# Tuning a minibinder against a DUF4440 protein

The target is a DUF4440 domain-containing protein from Bacillaceae. Its site spans helices, strands and loops, mixing hydrophobic side chains with polar and charged ones.

Target sequence: MDEQLQVKETILQLERSLLEDDTRLSTDAVGNLLTEDFLEHGSSGQSFSKVDIVTNGLDSVDLNIRDFDVRILSEDTVLATFRTCDAASGREQLRSSIWRYQPGGWRMLFHQGTPAE

The starting design, a 93-residue minibinder: QRKLSYAEMSDENIEARARQILQAYLAVENALSLKSLISQASESLRPSLKSEEGIIQALVKALRIRRDRPPGAKLDEEEAELEAFASDQIPMQ

Structure prediction before any mutation:
């Protein structure tokens, strides 16, 4: 199995875990998946830091992933790109995440969501 | 460390969350986002967004939709607009 496919499966499972309540509703679980300097650019133009997430929290979502792909940028850096569909509203977003390999595993460095048309 | 899911929230939890979301909109770094969202709102929603209390009530309604909607149920267009309004200040939505 080539490195691209192995990394793709690993990162996909991490992205899926971040959509589940077992992770989203636990500040420890979410925090363990983020770098200390994590940044999100939200789809409405707001930015969020790791402190914002552990202080204000993540809420439940019901999102489905499709068109998932990865690009290996270096031995410790991967770009993930995918689309989500909100199961209740049908709204879609294009998303990108940058993942860094650190002691203890992969952690998300950056996330951006963009409304899909 | 574990947050309540929307299904577990009381009406008091819903109101507190709505006020928290409003405060995020009012933060200096986010003020332009709120103005933009209000200007883009539909004619049915926009009048309620002209006051702080109207914004709170729109957010309360949006969060009640999240709490009360059965699994698998679809949102109509007005409900989807309200839900999106609440989502804009919540990370990883």
């Amino acid at each position: 199995m080539d490195e691209q496919l192995q990394v793709k499966e690993t990162i996909l499972q991490l992205e899926r875990s971040l959509l589940e309540d077992d992770t989203r509703l636990s500040t420890d679980a979410v925090g363990n998946l983020l770098t200390e300097d994590f940044l999100e650019h939200g789809s409405s133009g707001q930015s969020f830091s790791k402190v914002d997430i552990v202080t204000n929290g993540l809420d439940s979502v019901d999102l489905n992933i499709r068109d998932f792909d990865v690009r290996i940028l270096s031995e410790d850096t991967v770009l993930a790109t995918f689309r989500t569909c909100d199961a209740a509203s049908g709204r879609e977003q294009l998303r990108s995440s940058i993942w860094r390999y650190q002691p203890g595993g992969w952690r998300m460095l950056f996330h951006q969501g963009t409304p899909a048309e | 460390q574990r947050k309540l899911s929307y299904a577990e929230m009381s009406d008091e939890n819903i109101e507190a969350r709505a006020r928290q979301i409003l405060q995020a909109y009012l933060a200096v770094e986010n003020a332009l986002s709120l103005k933009s969202l209000i200007s883009q709102a539909s004619e049915s929603l926009r009048p309620s967004l002209k006051s702080e209390e109207g914004i709170i009530q729109a957010l309360v309604k949006a969060l009640r939709i999240r709490r009360d909607r059965p699994p698998g149920a679809k949102l109509d267009e007005e409900e989807a607009e309200l839900e999106a309004f609440a989502s804009d200040q919540i990370p990883m939505q």

Every structure and outcome here is computed, with a prediction standing in for a laboratory measurement. Each design adds binder mutations to the running best, which at first is the starting design.

## The binder's ends and the loops between

Does predicted binding drop after K to H at position 3 and Q to W at position 93? Yes, it drops. Near the N terminus, H3 gains a hydrogen bond to target T27 but loses lysine's salt bridge to target D59 and its bonds to the neighboring backbone. At the C terminus, W93 settles against target L18, M108 and H111, giving up backbone hydrogen bonds to target Q93 and R95, while binder M92 loses packing. Either end could be responsible.

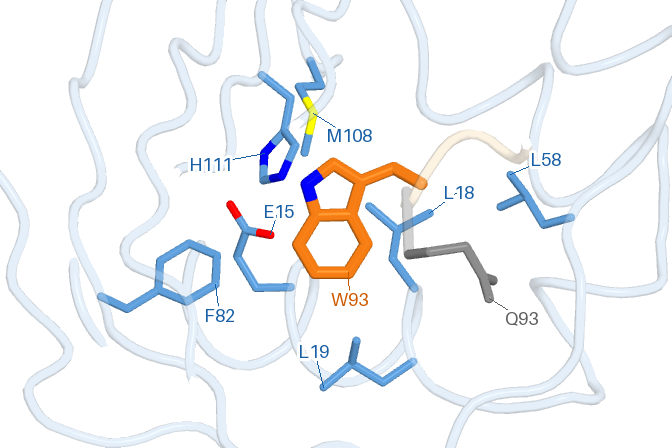
Q to W at position 93, the old binder overlaid on the new pose, with the old side chain gray, the new orange, and target residues including L18, M108 and H111 blue. Throughout, dashed lines are the polar contacts of just the one model drawn; only those that persist from model to model count as bonds in the text.

Are S to D at position 33, K to E at position 74 and P to I at position 91 positive, negative or neutral for affinity? Strongly negative, the prediction says. Among these loop residues, S33 grazes target S44, K74 bonds to the backbone of target A87, and P91 nestles against target F48, I53 and L58. The mutant cannot be placed reliably, so its contacts are unknown.

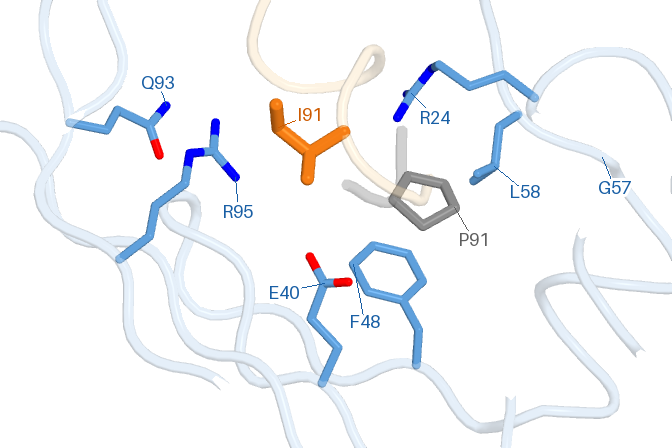
P to I at position 91, with target residues including E40, F48 and L58.

Would K to R at position 3, A to S at position 73 and D to P at position 88 be worth keeping? No, predicted binding declines. R3 preserves lysine's contacts, S73 still brushes target A88, and P88 still meets target S44. Binder Q20 loses its hydrogen bond to target N56, but otherwise the contacts explain little. Proline may strain helix 5.

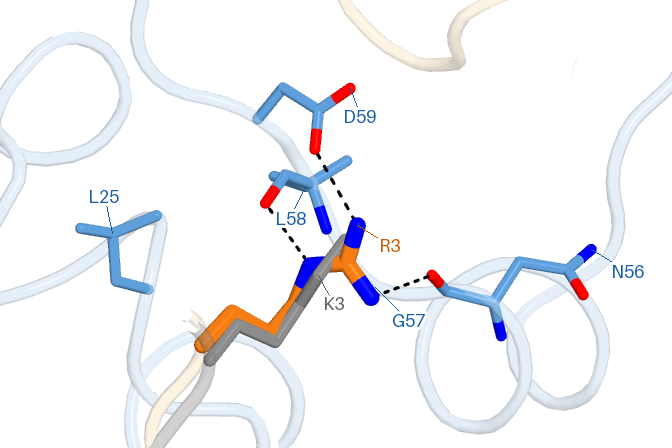
K to R at position 3, with target L25, N56, G57, L58 and D59.

Does binding weaken with K to F at position 3 and N to Y at position 30? Yes, it is predicted to weaken sharply. The original loop residues reach target D59 and Q46 respectively, and the mutant has no dependable bound structure. Phenylalanine cannot form lysine's salt bridge, which may contribute.

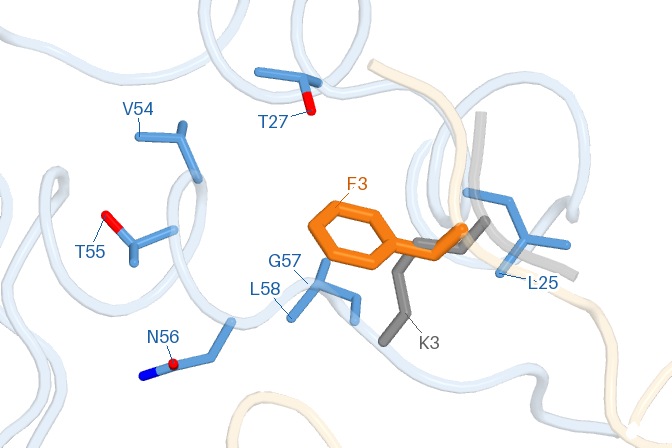
K to F at position 3, with target residues including L25, T27 and G57.

How do N to H at position 13 and L to P at position 32 rate for predicted affinity? Positive, most likely, and this design becomes the running best. Neither position, in helix 1 and a loop respectively, has a lasting target contact before or after. Elsewhere, binder Y25 now packs against target Q46, and binder D88 trades packing with target S44 for a hydrogen bond to S43 and a salt bridge to R91. The benefit looks indirect, perhaps through a stiffer loop.

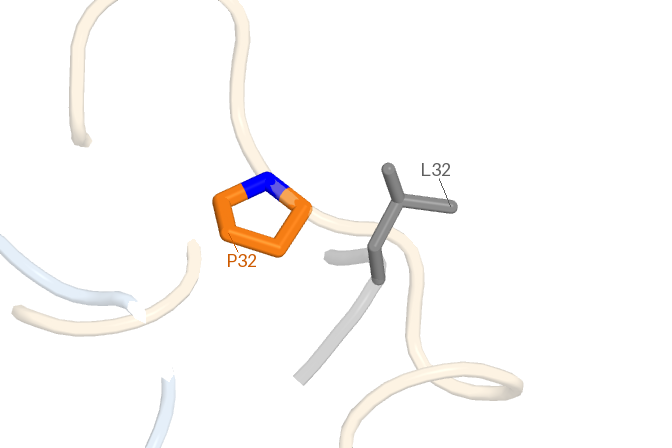
L to P at position 32, with no target residue near enough to draw.

Are L to F at position 59 and I to L at position 90 worth adopting? Yes, modelled binding improves, and both join the running best. Position 59, in helix 4, still makes no consistent contact, while L90 in the tail leans on target D59 as isoleucine did. Binder Q89 gains a backbone hydrogen bond to target Q46, suggesting a better seated tail, though neither mutation can take sole credit.

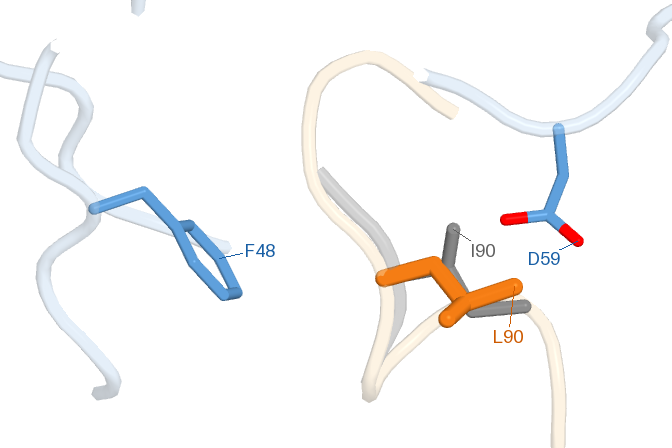
I to L at position 90, with target F48 and D59.

## Around target S60, D86 and A88

Does binding fall after R to P at position 66 and R to F at position 69? Yes, predicted binding falls steeply. R66, in helix 4, skims target D59 and S60, and R69, in the following loop, rests on target A88. No trustworthy complex emerges for the mutant. Proline may disrupt the helix, and losing positive charge may suit this acidic surface poorly.

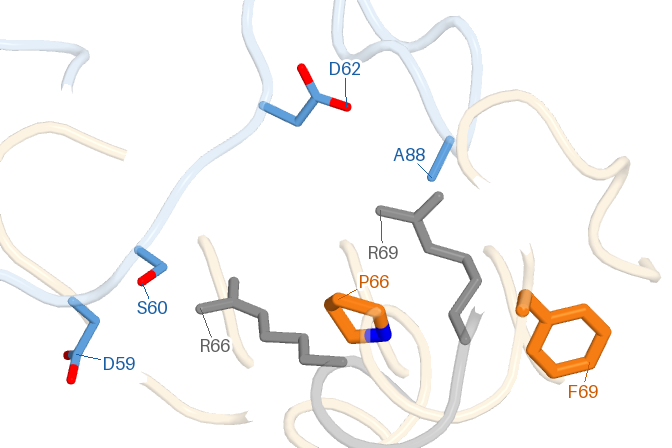
R to P at position 66 and R to F at position 69, with target D59, S60, D62 and A88.

What is the verdict on Q to H at position 1, L to I at position 4 and R to E at position 69? Negative for predicted affinity. H1 keeps the backbone bonding to target T27, and I4 remains at the edge of target L25. E69 loses contact with target A88, and binder Y6 lets go of target D59. A new salt bridge from binder R66 to target D86 apparently fails to compensate.

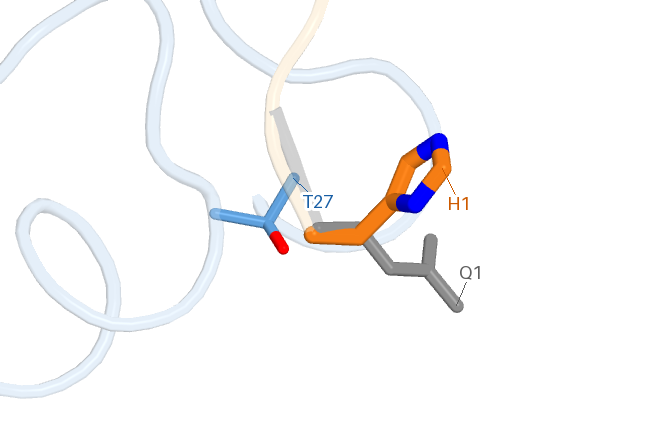
Q to H at position 1, with target T27.

Would K to E at position 35, A to Y at position 73 and E to D at position 83 earn a place? Yes, predicted binding improves, making this the running best. Position 35 in helix 2 has no stable contact either way, position 73 still only grazes target A88, and D83 in helix 5 remains near the like charge of target D86. Binder R66 gains a hydrogen bond to the backbone of target S60, while binder R69 loosens from target A88. The shorter acid might ease repulsion, but the contacts single out no cause.

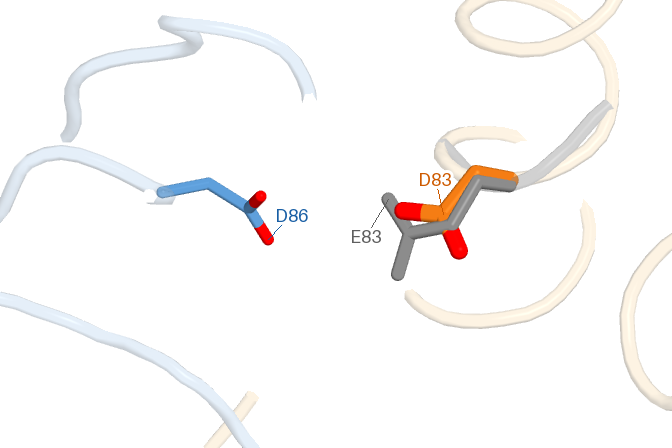
E to D at position 83, with target D86.

## The helices facing target S44

Is binding reduced by Q to I at position 40 and R to V at position 66? Yes, in the prediction it is. Q40, in helix 2, packs against target S44 and bonds to its backbone, while R66 bonds to the backbone of target S60. Neither hydrophobic side chain can make such a bond: I40 hardly reaches the target, and V66 loses steady contact.

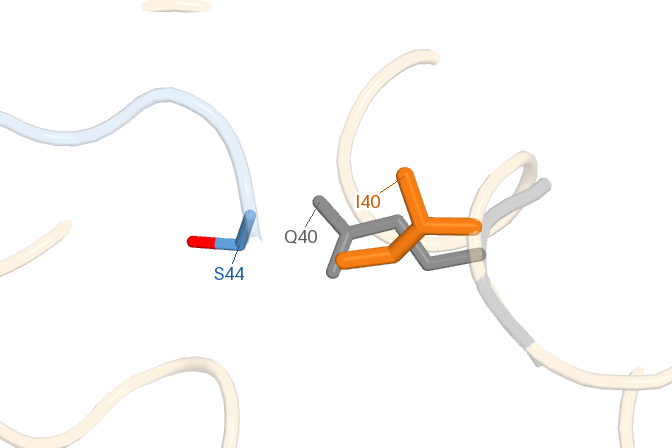
Q to I at position 40, with target S44.

Do S to T at position 5, D to F at position 83 and D to S at position 88 count as positive, negative or neutral? Heavily negative for computed affinity. T5, in the N-terminal loop, gains packing against target L25, and F83 against target D86 and S89. But S88 loses the hydrogen bond to target S43 and the salt bridge to R91, and binder Y6, R66 and K74 lose hydrogen bonds too. The polar losses probably outweigh the packing.

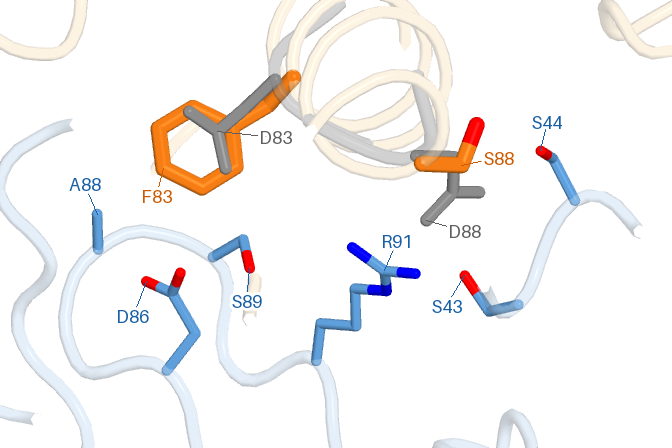
D to F at position 83 and D to S at position 88, with target residues including S43, D86 and R91.

Should Q to R at position 40 and Y to F at position 73 be kept? No, expected binding declines. R40 still lies against target S44 but lacks glutamine's hydrogen bond, while F73 touches target A88 as lightly as tyrosine did. Isoleucine at position 40 loses the same bond, which suggests it matters, although neither design isolates it.

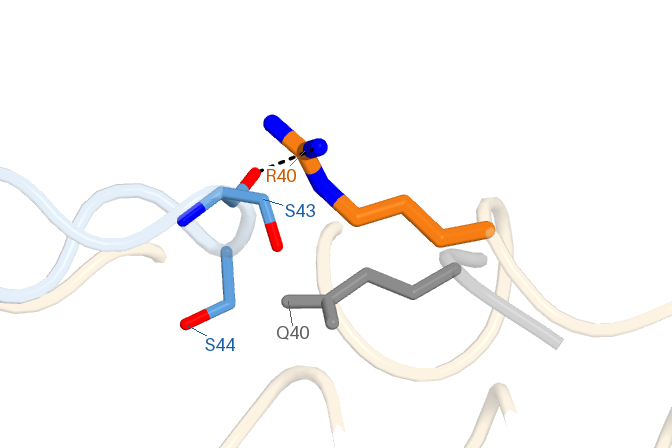
Q to R at position 40, with target S43 and S44.

## The binder's loops and helix 5

Does binding go down with L to F at position 4 and Y to E at position 6? Yes, modelled binding goes down a long way. F4 loses a glancing contact with target L25. E6 gives up tyrosine's hydrogen bond to target D59 and its packing against D59 and S60, and binder Q1 and R2 lose contacts too. Repulsion between the acids may help dislodge this loop.

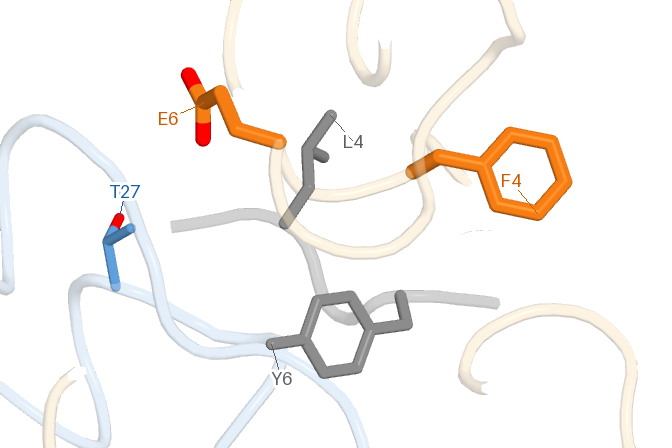
L to F at position 4 and Y to E at position 6, the old binder overlaid on the new pose, with target T27.

How do L to S at position 75 and A to E at position 84 rate? Most likely negative for predicted affinity. S75 keeps its loop's backbone hydrogen bond to target A88 but loses leucine's packing against A88 and S89. E84, in helix 5, adds a salt bridge to its packing with target R91, seemingly too little to make up the difference.

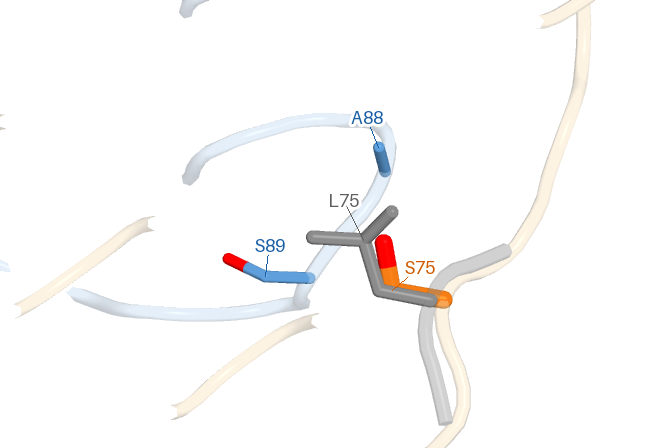
L to S at position 75, with target A88 and S89.

Is it worth adopting Y to F at position 6, R to K at position 69 and Q to D at position 89? No, predicted binding declines greatly. F6 still touches target D59 but has no hydroxyl to bond with it, and D89, in helix 5, loses its hydrogen bonding to target Q46. K69 packs more firmly against target A88 and binder D83 pairs with target R91, but binder Q20, Q40 and R66 all shed contacts.

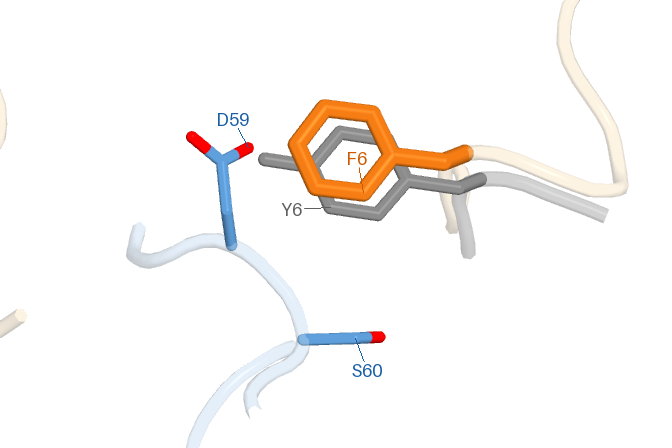
Y to F at position 6, with target D59 and S60.

Does binding decrease after Y to W at position 6 and A to G at position 84? Yes, it is computed to decrease. W6 keeps the packing against target D59 and S60, but its hydrogen bond moves from D59 to the S60 backbone. G84 nearly loses touch with target R91 and may loosen helix 5. Binder Q20 and L90 also lose contacts.

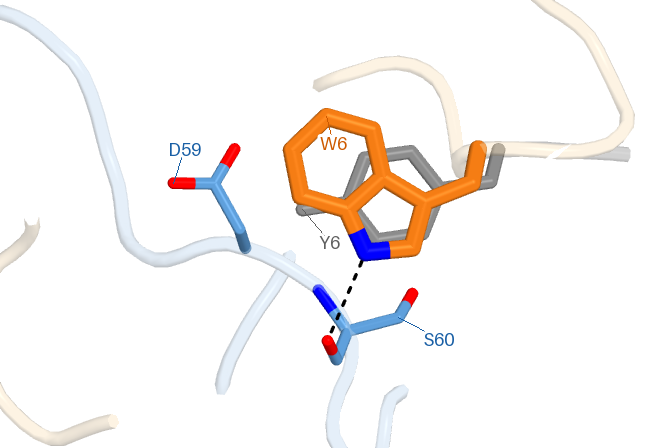
Y to W at position 6, with target D59 and S60.

Are E to S at position 79 and P to S at position 91 a plus, a minus or neither? A minus for predicted affinity. Position 79, in helix 5, makes no regular contact in either form. S91 keeps target F48 and gains a hydrogen bond to target E40, but leaves I53 and L58. That hydrophobic patch probably prefers proline's ring to a small polar group.

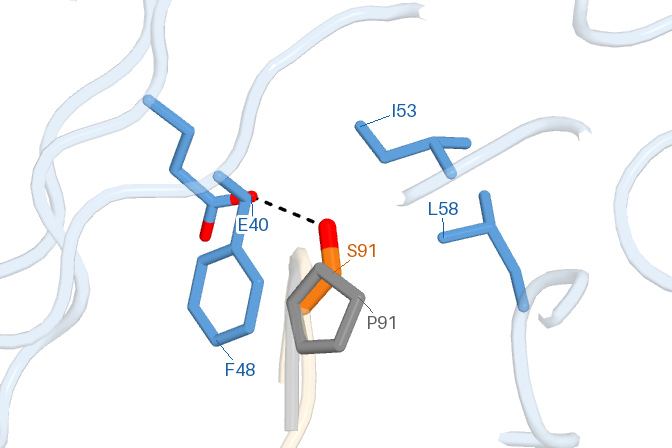
P to S at position 91, with target E40, F48, I53 and L58.

Would L to I at position 4 and L to R at position 75 be worth carrying forward? No, modelled binding weakens. I4 stays marginal against target L25. R75 retains the contacts with target A88 and adds a salt bridge to target D86, but loses packing against target S89. Serine loses that packing too, hinting that leucine's fit matters.

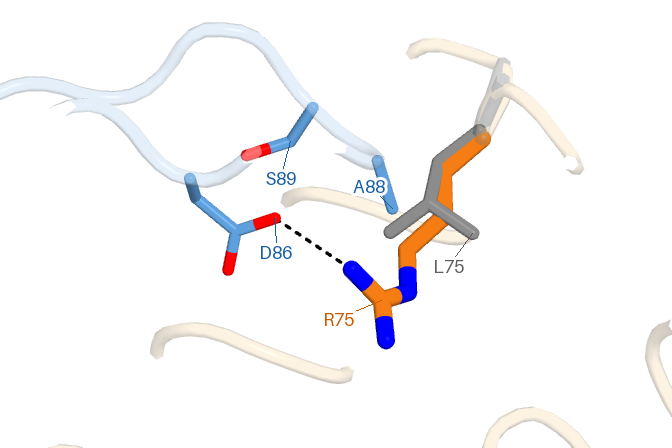
L to R at position 75, with target D86, A88 and S89.

Does binding drop with L to F at position 4, R to S at position 66 and R to W at position 69? Yes, the predicted drop is large. F4 still only brushes target L25, and W69 packs more closely against target A88, but S66 loses the bond to target S60. These changes hardly explain the size of the drop. Removing both arginines near an acidic surface may again contribute.

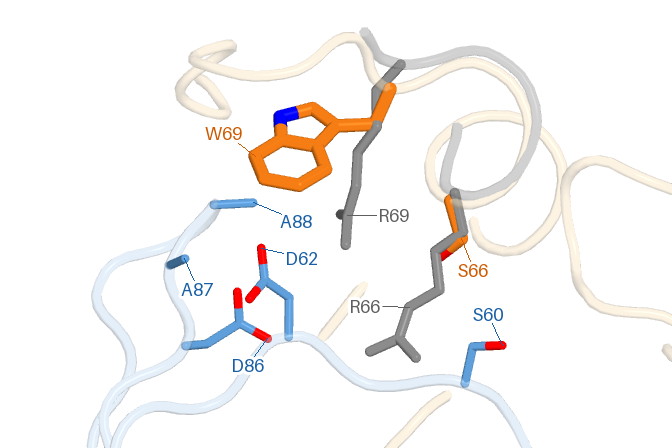
R to S at position 66 and R to W at position 69, with target residues including S60, D62, D86 and A88.

## The whole interface

The best design is predicted to bind far better than the start. It carries N to H at position 13, L to P at position 32, K to E at position 35, L to F at position 59, A to Y at position 73, E to D at position 83 and I to L at position 90.

Its sequence: QRKLSYAEMSDEHIEARARQILQAYLAVENAPSLESLISQASESLRPSLKSEEGIIQAFVKALRIRRDRPPGYKLDEEEAELDAFASDQLPMQ

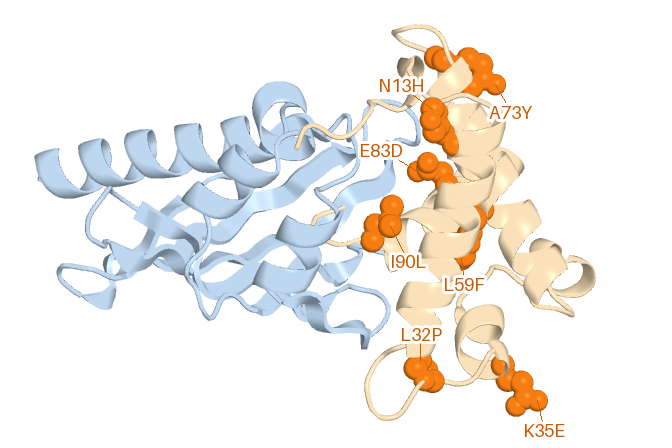
The final complex, with the target pale blue, the binder pale orange and side chains that differ from the start as orange spheres.

Because the mutations come in groups, the preferences at each position are inferences. Around target D59 and S60, the predictions favor positive charges and hydrogen bond donors: binder K3, R17 and R66, plus Y6, which offers both a ring and a hydroxyl. Around target S43, S44 and Q46, they favor glutamines at binder positions 40 and 89 and an aspartate at 88, which also pairs with target R91. For packing, they favor binder L75 against target A88 and S89, and binder P91 and M92 on the hydrophobic patch around target L58.

The predictions disfavor an acid at binder position 6, a bulky ring at 3, removal of both arginines at 66 and 69, and trading established packing for a new polar contact. The designs they reward keep these anchors, changing the periphery or making conservative swaps beside them.